# A nanobody meets a MobA-like domain

One valine on an exposed strand offers a binder two things at once: a greasy side chain and a backbone free to form hydrogen bonds. It belongs to our target, a MobA-like NTP transferase domain-containing protein from an Acidimicrobiia bacterium.

Target sequence: MGGRRRGGPRAHHPRLPFLPPGPARDCSHEAPVTAEAAGVLLAGGPSDALGEPVQLVDVGGRPLLERVVERLAWLDPLVVVLGWRAEEILEATDLSGAVVIINYDWEEGIGSSMRTGLDHLSRERIHRPALVTLANLPAIGEEHVRPLLAAHAGGVTLPVYRYDAGYPLLLDRSQWDRFMSRGLDPLDIALAHPEWVTEVRGDEHAPRRIRVPTDIEEALPRFGAA

Starting nanobody: QVQLVETGGGLVQAGGSLRLSCAASGSTSSIESYGWFRQAPGKEREFVATILVIIGKPYYADSVKGRFTISRDNGKNMVYLQMHSLKPEDTAIYYCAASNVIFSRGARGYDYWGQGTQVTVSS

Structure prediction before any mutation:
Amino acid sequence: MGGRRRGGPRAHHPRLPFLPPGPARDCSHEAPVTAEAAGVLLAGGPSDALGEPVQLVDVGGRPLLERVVERLAWLDPLVVVLGWRAEEILEATDLSGAVVIINYDWEEGIGSSMRTGLDHLSRERIHRPALVTLANLPAIGEEHVRPLLAAHAGGVTLPVYRYDAGYPLLLDRSQWDRFMSRGLDPLDIALAHPEWVTEVRGDEHAPRRIRVPTDIEEALPRFGAA
Amino acid sequence: QVQLVETGGGLVQAGGSLRLSCAASGSTSSIESYGWFRQAPGKEREFVATILVIIGKPYYADSVKGRFTISRDNGKNMVYLQMHSLKPEDTAIYYCAASNVIFSRGARGYDYWGQGTQVTVSS
């Protein structure tokens, strides 16, 4: 067991954050240890088979997207990427717990929304791994993410449920460029490159996506159910 | 390249009102939101309010909700912060900011900043 500290200037001596341009920017001398991951919530796709925007599905008197954002608010920052019907969704929701971006190229597929979210994290100089999930997977929460954080080893970490691998994906900063491609589903990219991937195996069924109306009740998590 | 210039700061008695103005000029077509931040001496810069360009929807920090109103003049690139029921705790330098993202509570989400205008609320 090595008990001695290695030489050279180290992590905690530079207490200033990266200073952005401009005198009015928020500057912190010491970054709080508040989060182990940033988040990218992909919420830009259409939900035609559902008959309404999945983001606006009512959950106890509130839009689903608001409940999902609250559930993921411990990710820092949490980036929500809108696209399809973004104006209607913005009008109907309060997303003040997140950073919100519109991907105007949403029709190119989910990969374009992924690029939009990761580009933002890069510009903010975020070096924490990025947790990527979908708005139509409302059951994903901290209990799904913690095992991924524990297994994280600098690549891509994802769950393998009873039958299939699925979301969420945990992407080390070094992997982001590999996933910034238009039209490609991030999960498909990961599955095509098993050498990048650490799997966290479990025995539960994958959380249900909301794709059609009959999915709604089955897909909803326990939002402090009364 | 966006330039932001704040005006309207000053000294006011507690319970009073002020209206801050922010003139935006330059290449403003890519701006998705305008915001106001403030920084009191010895404290971190804090979010006050933002307004979304695309739909005109405002957001406020809890500490100012109900007392402050952000608004935007259609077509004139002017952003306003109307402040009522001012408290000594509102004393700070107030900054106008502009962003290419729809919404962020953090200063890091804003690309352009004004020089700031001082608001001092005396008790």
């Amino acid at each position: 067991m090595g008990g001695r500290r290695r030489g050279g200037p180290r992590a905690h001596h530079p207490r200033l954050p990266f200073l952005p341009p401009g005198p009015a920017r928020d500057c912190s001398h010491e970054a709080p240890v508040t989060a182990e991951a940033a988040g990218v919530l992909l919420a830009g796709g259409p939900s035609d088979a559902l008959g309404e925007p999945v983001q606006l599905v009512d959950v106890g008197g509130r839009p689903l997207l608001e409940r999902v954002v609250e559930r993921l608010a411990w990710l820092d920052p949490l980036v929500v990427v809108l696209g399809w019907r973004a104006e209607e969704i913005l009008e109907a929701t309060d997303l003040s717990g997140a950073v919100v971006i519109i991907n105007y190229d949403w029709e190119e597929g989910i990969g374009s929304s992924m690029r939009t979210g990761l580009d933002h994290l890069s510009r903010e100089r975020i070096h924490r791994p990025a947790l990527v999930t979908l708005a139509n997977l409302p059951a994903i929460g901290e209990e799904h993410v913690r095992p991924l954080l524990a297994a994280h080893a600098g690549g891509v970490t994802l769950p393998v449920y009873r039958y299939d691998a699925g979301y969420p994906l945990l992407l080390d900063r070094s992997q982001w460029d590999r996933f910034m491609s238009r039209g490609l589903d991030p999960l498909d990219i990961a599955l095509a490159h098993p050498e990048w991937v650490t799997e966290v195996r479990g025995d539960e069924h994958a959380p249900r996506r909301i794709r059609v109306p009959t999915d709604i009740e089955e897909a909803l998590p326990r939002f402090g159910a009364a | 390249q966006v330039q932001l210039v704040e005006t309207g700061g000053g000294l006011v008695q507690a319970g009073g009102s002020l209206r801050l103005s922010c003139a935006a000029s330059g290449s403003t077509s890519s701006i998705e939101s305008y915001g106001w931040f403030r920084q009191a001496p010895g404290k971190e810069r804090e979010f006050v309010a933002t307004i979304l360009v695309i739909i005109g929807k405002p957001y406020y920090a809890d500490s100012v909700k109900g007392r402050f109103t952000i608004s935007r003049d259609n077509g004139k690139n002017m952003v306003y912060l109307q402040m009522h029921s001012l408290k000594p705790e509102d004393t700070a330098i107030y900054y106008c900011a502009a962003s290419n993202v729809i919404f962020s509570r953090g200063a890091r989400g804003y690309d352009y900043w004004g020089q700031g205008t001082q608001v001092t609320v005396s008790s």

Numbering is sequential along each chain, with no antibody scheme. The structures and binding effects here, however believable, are computed rather than measured.

At the start, Ile102 and Phe103 in the binder's CDR3 loop pair backbone to backbone with that valine, target Val100. In CDR2, binder Ile54 and Ile55 rest on the target helix carrying Glu87, Leu90 and Glu91, while binder Lys57 hydrogen-bonds to the backbone of target Leu90, Glu91 and Thr93. Each step mutates the parent sequence, meaning the best design so far, and is compared with it.

## CDR3 along the strand

Step 1. What happens with binder Val101 to Leu and Ser104 to Phe?

Prediction: The variant binds more weakly, so the parent sequence stays. Leu101 trades target Ile101 for His120. Where Ser104 only grazed target Val99, Phe104 reaches Leu90, Asp94, Leu95 and Val100. The binder shifts, gaining a salt bridge but losing hydrogen bonds to target Tyr104 and the Leu90 backbone, which may outweigh the new packing.

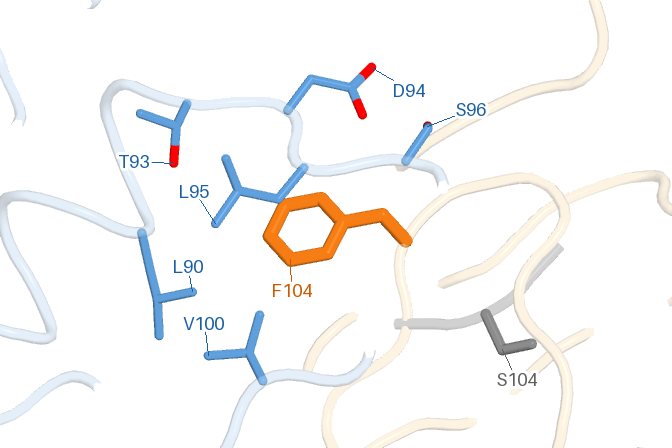
Binder Ser104 to Phe near target Leu90, Asp94, Leu95 and Val100, with the old side chain gray, the new one orange and target residues blue. Here and below, any dashes link polar atoms that lie close in one sampled model; the description keeps to bonds found in a majority of the models.

Step 2. What if Val101 to Leu comes with Phe103 to Met and Asp111 to Gln?

Prediction: Binding improves, and all three mutations enter the parent sequence. Leu101 lies against target Ile101 and His120, where valine met Val99 and Ile101. Met103 preserves phenylalanine's contacts with target Ser96 and Val100, and position 111 has no lasting contact either way. A shift brings binder Leu52 onto target Leu90 and binder Tyr59 onto target Ser96. That broader fit may help, though no single mutation can take the credit.

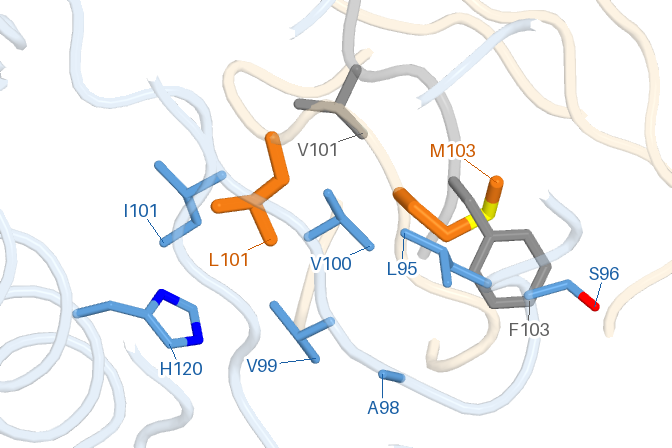
Binder Phe103 to Met and Val101 to Leu beside target Ser96, Val100, Ile101 and His120.

## The helix and the loop beyond it

Step 3. How do binder Tyr59 to Asn and Arg108 to Lys fare?

Prediction: They come out far behind, with no reliable bound structure. In the parent sequence, Tyr59 hydrogen-bonds to the backbone of target Thr93 and covers Asp94 and Ser96, while Arg108 just brushes target Glu124. Asparagine is probably too short to replace the ring.

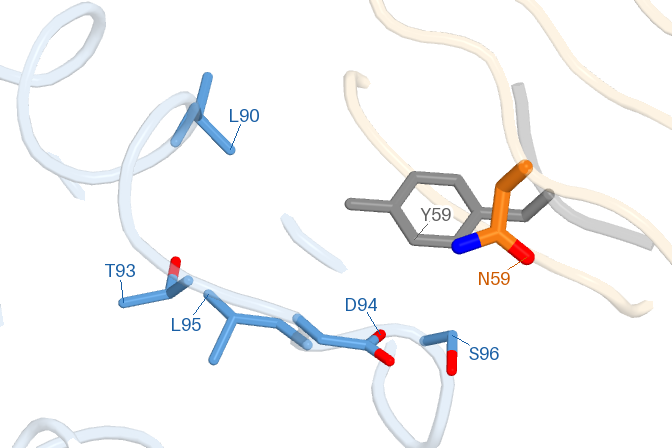
Binder Tyr59 to Asn near target Thr93, Asp94 and Ser96.

Step 4. What about Ile55 to Val, Tyr59 to Leu and Ser104 to Asn?

Prediction: The complex is greatly destabilized, and its geometry is uncertain. Valine trims a side chain that sat on the target helix, and leucine lacks tyrosine's hydrogen-bonding hydroxyl. Either could matter more than replacing Ser104, which hardly meets target Ala98 and Val99.

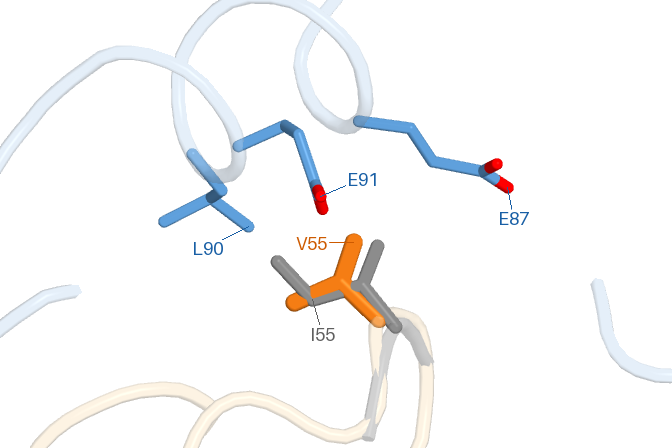
Binder Ile55 to Val against target Glu87, Leu90 and Glu91.

Step 5. What follows from Ile55 to Gly with Met103 to Phe?

Prediction: Binding is much weaker, and no convincing arrangement emerges. Glycine removes the side chain that touched target Glu87, Leu90 and Glu91. Phenylalanine fitted beside target Val100 in the starting design, but may suit the shifted binder less well.

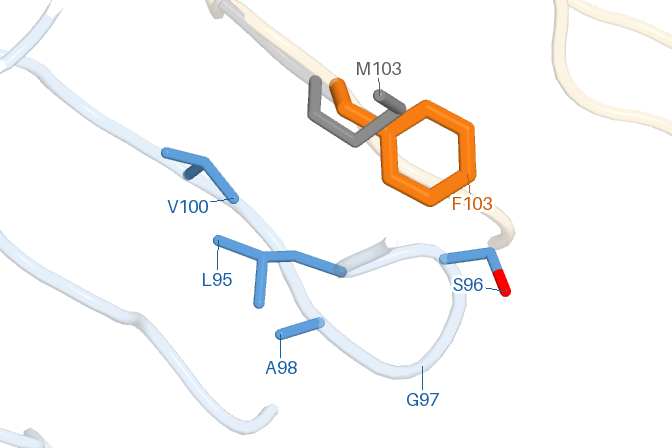
Binder Met103 to Phe near target Leu95, Ser96 and Val100.

Step 6. How does the binder take Ser30 to Tyr, Ser104 to Ile and Ala107 to Trp?

Prediction: It falls far behind. Neither new aromatic finds a steady partner, although Ile104 reaches target Leu95 and Ser96. As in step 1, the binder moves, its Arg105 gains a salt bridge to target Asp94, and its Glu32 loses a hydrogen bond to target Tyr104. Binder Leu52 and Tyr59 also leave target Leu90 and Ser96, suggesting that bulk at 104 costs contacts elsewhere.

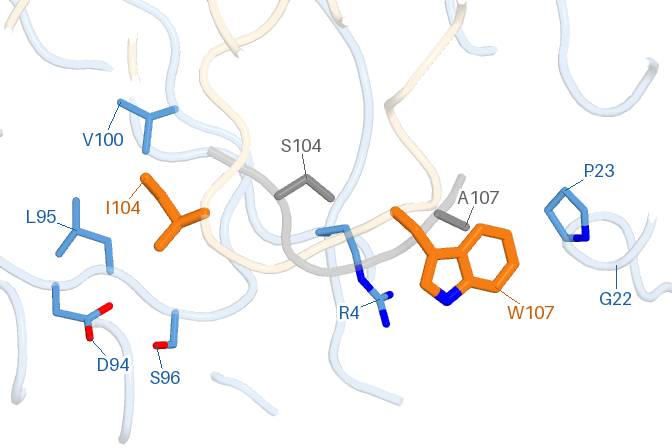
Binder Ser104 to Ile and Ala107 to Trp, with target Asp94, Leu95, Ser96 and Val100.

## The flanks of the strand pairing

Step 7. What do binder Tyr59 to Arg and Leu101 to Ile do?

Prediction: They severely impair binding, leaving no trustworthy placement. Arginine swaps the ring on the target loop for a flexible, charged chain. Isoleucine branches closer to the backbone than leucine and may fit target Ile101 and His120 less well.

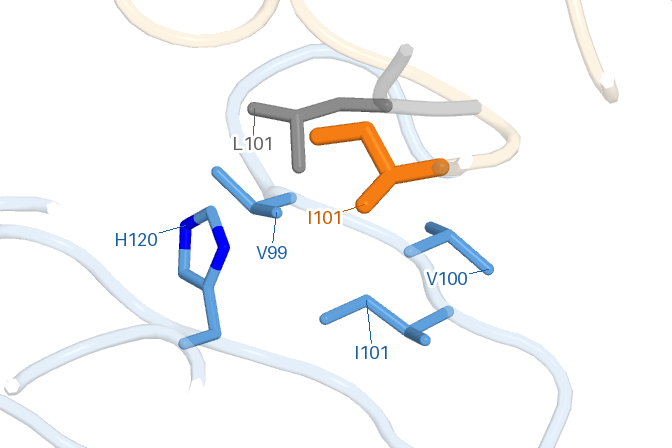
Binder Leu101 to Ile beside target Val99, Ile101 and His120.

Step 8. And Val53 to Leu with Ser104 to Gly?

Prediction: This pair binds far more weakly. Position 53 has no steady contact before or after, and Gly104 only skims target Ser96 and Ala98. Yet the binder shifts, parting its Leu52 from target Leu90 and its Ile102 from target Ile101. An indirect change in loop shape is plausible.

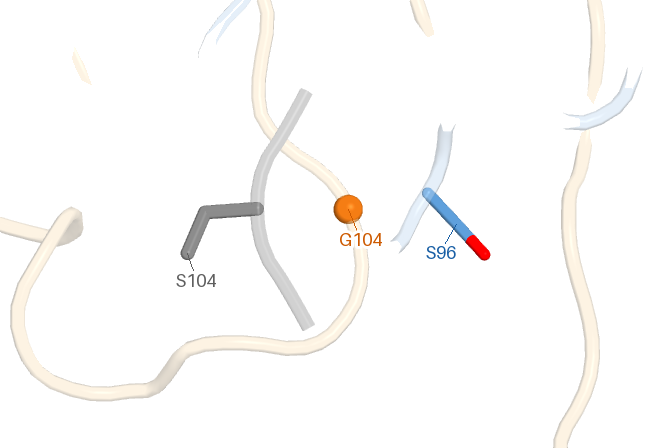
Binder Ser104 to Gly beside target Ser96.

## CDR2 on the helix

Step 9. Where do binder Ile55 to Trp and Met103 to Thr lead?

Prediction: The variant lands far behind, without a dependable structure. Tryptophan may be too large for isoleucine's place on the helix, while threonine offers target Val100 less nonpolar surface than methionine.

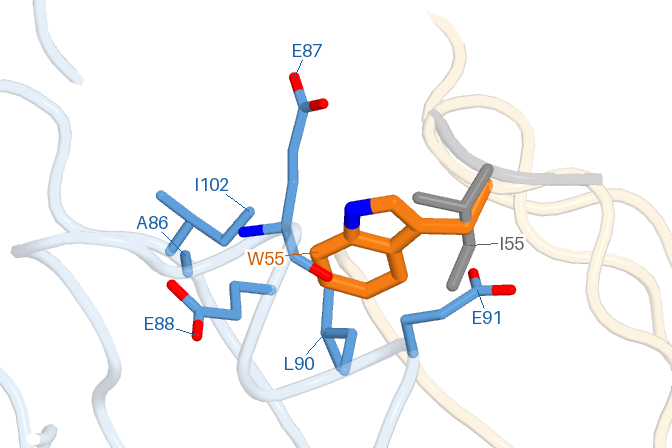
Binder Ile55 to Trp against target Glu87, Leu90 and Glu91.

Step 10. What comes of Lys57 to Ser with Met103 to Phe?

Prediction: These mutations strongly destabilize the complex, and the binder cannot be placed with confidence. Lysine's positive tip suits the backbone carbonyls at the end of the target helix, which serine probably cannot reach. The phenylalanine beside target Val100 may contribute too.

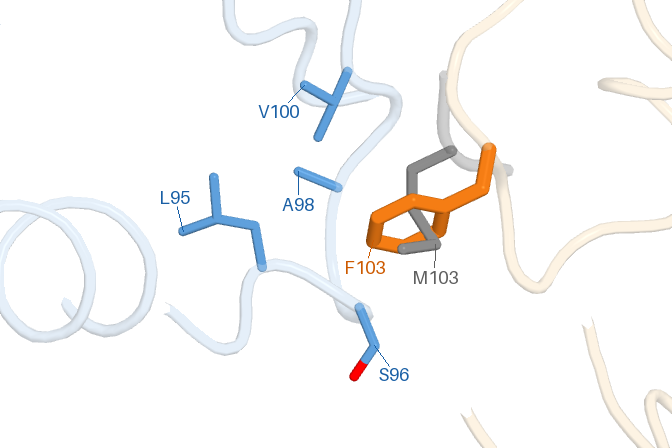
Binder Met103 to Phe beside target Ser96, Ala98 and Val100.

Step 11. How about Ile54 to Ser and Lys57 to Thr?

Prediction: Binding is heavily impaired, again with no clear docking. Both side chains shrink, likely sacrificing Ile54's packing against target Glu87 and Lys57's hydrogen bonds to the target backbone.

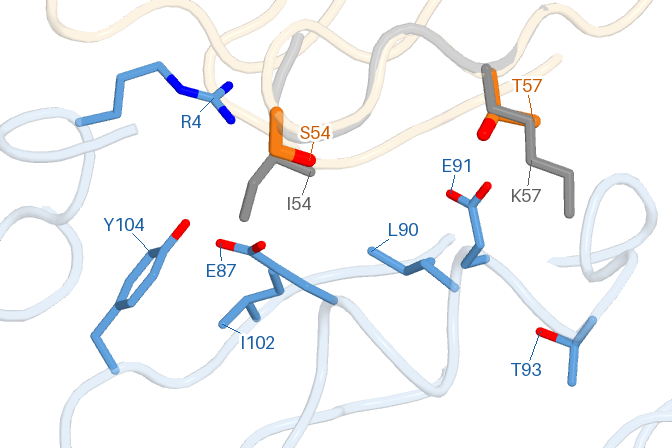
Binder Lys57 to Thr and Ile54 to Ser near target Glu87, Leu90, Glu91 and Thr93.

## Around target Leu90

Step 12. What is the effect of binder Ser30 to Asn and Leu52 to Ile?

Prediction: The pair comes out ahead and joins the parent sequence. Position 30 still has no steady partner, and in the shifted complex Ile52 touches target Leu90 more lightly than leucine did. The contacts do not explain this gain.

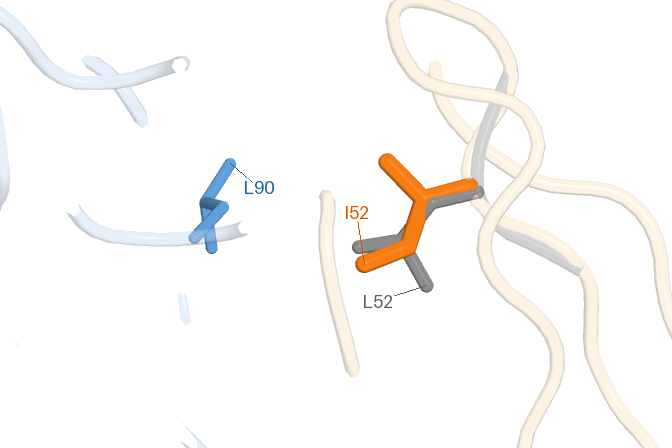
Binder Leu52 to Ile beside target Leu90.

Step 13. What happens with Ile52 to Met and Arg105 to Gln?

Prediction: The variant binds more tightly and becomes the parent sequence. Flexible Met52 restores packing against target Leu90. Gln105 keeps arginine's contact with target Ser96 and adds a hydrogen bond to the Gly97 backbone. As the binder resettles, its Tyr59 bonds to the backbone of target Leu95, and its Met103 moves from target Ser96 to Leu95. Either mutation could be responsible.

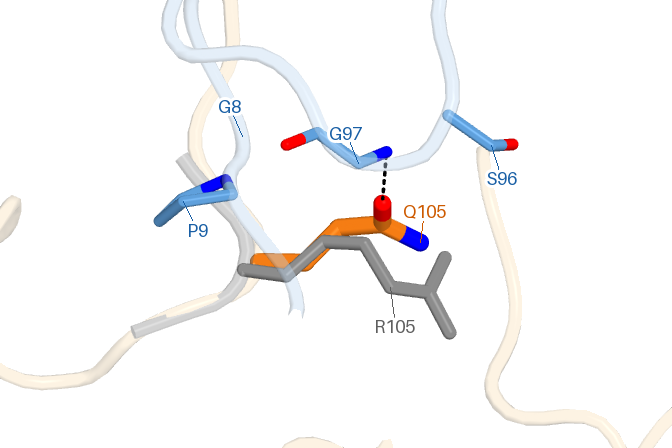
Binder Arg105 to Gln near target Ser96 and Gly97.

Step 14. How do Glu32 to Ser and Met52 to Phe fare?

Prediction: Binding is far weaker, with no credible bound arrangement, so neither is kept. Glu32 only grazed target Tyr104, which makes a rigid ring crowding target Leu90 the likelier cause.

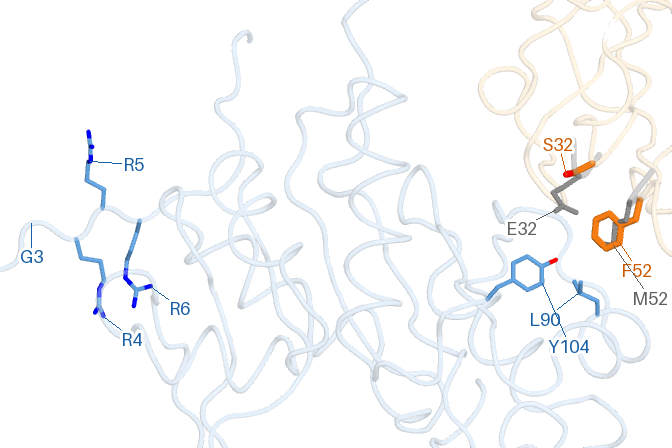
Binder Glu32 to Ser and Met52 to Phe, with target Leu90 and Tyr104.

## The whole interface

The best design comes from step 13 and is predicted to bind far more tightly than the start. It carries Ser30 to Asn, Leu52 to Met, Val101 to Leu, Phe103 to Met, Arg105 to Gln and Asp111 to Gln. Its confidently modelled interface includes a salt bridge from binder Arg108 to target Glu124.

Final sequence: QVQLVETGGGLVQAGGSLRLSCAASGSTSNIESYGWFRQAPGKEREFVATIMVIIGKPYYADSVKGRFTISRDNGKNMVYLQMHSLKPEDTAIYYCAASNLIMSQGARGYQYWGQGTQVTVSS

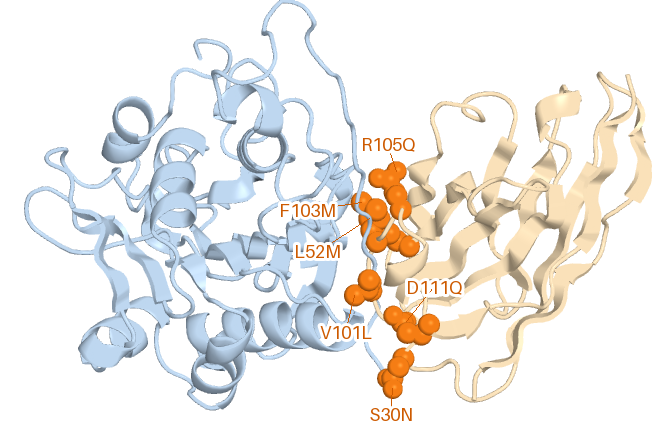
The final complex, with the target pale blue, the binder pale orange and side chains that differ from the start as orange spheres.

What does this target want? The predictions favor a CDR3 that pairs its backbone with target Val100 and lays nonpolar Leu101, Ile102 and Met103 around it, with Gln105 bonding to the target loop. In CDR2, they favor flexible Met52 against target Leu90, aliphatic Ile54 and Ile55 on the helix, and Lys57 and Tyr59 as long donors to the target backbone.

They disfavor replacing binder Ile55, Lys57 or Tyr59, putting a ring at 52, or exchanging the small Ser104 for glycine or something bulkier. Because every step combines mutations, each of these preferences remains an inference.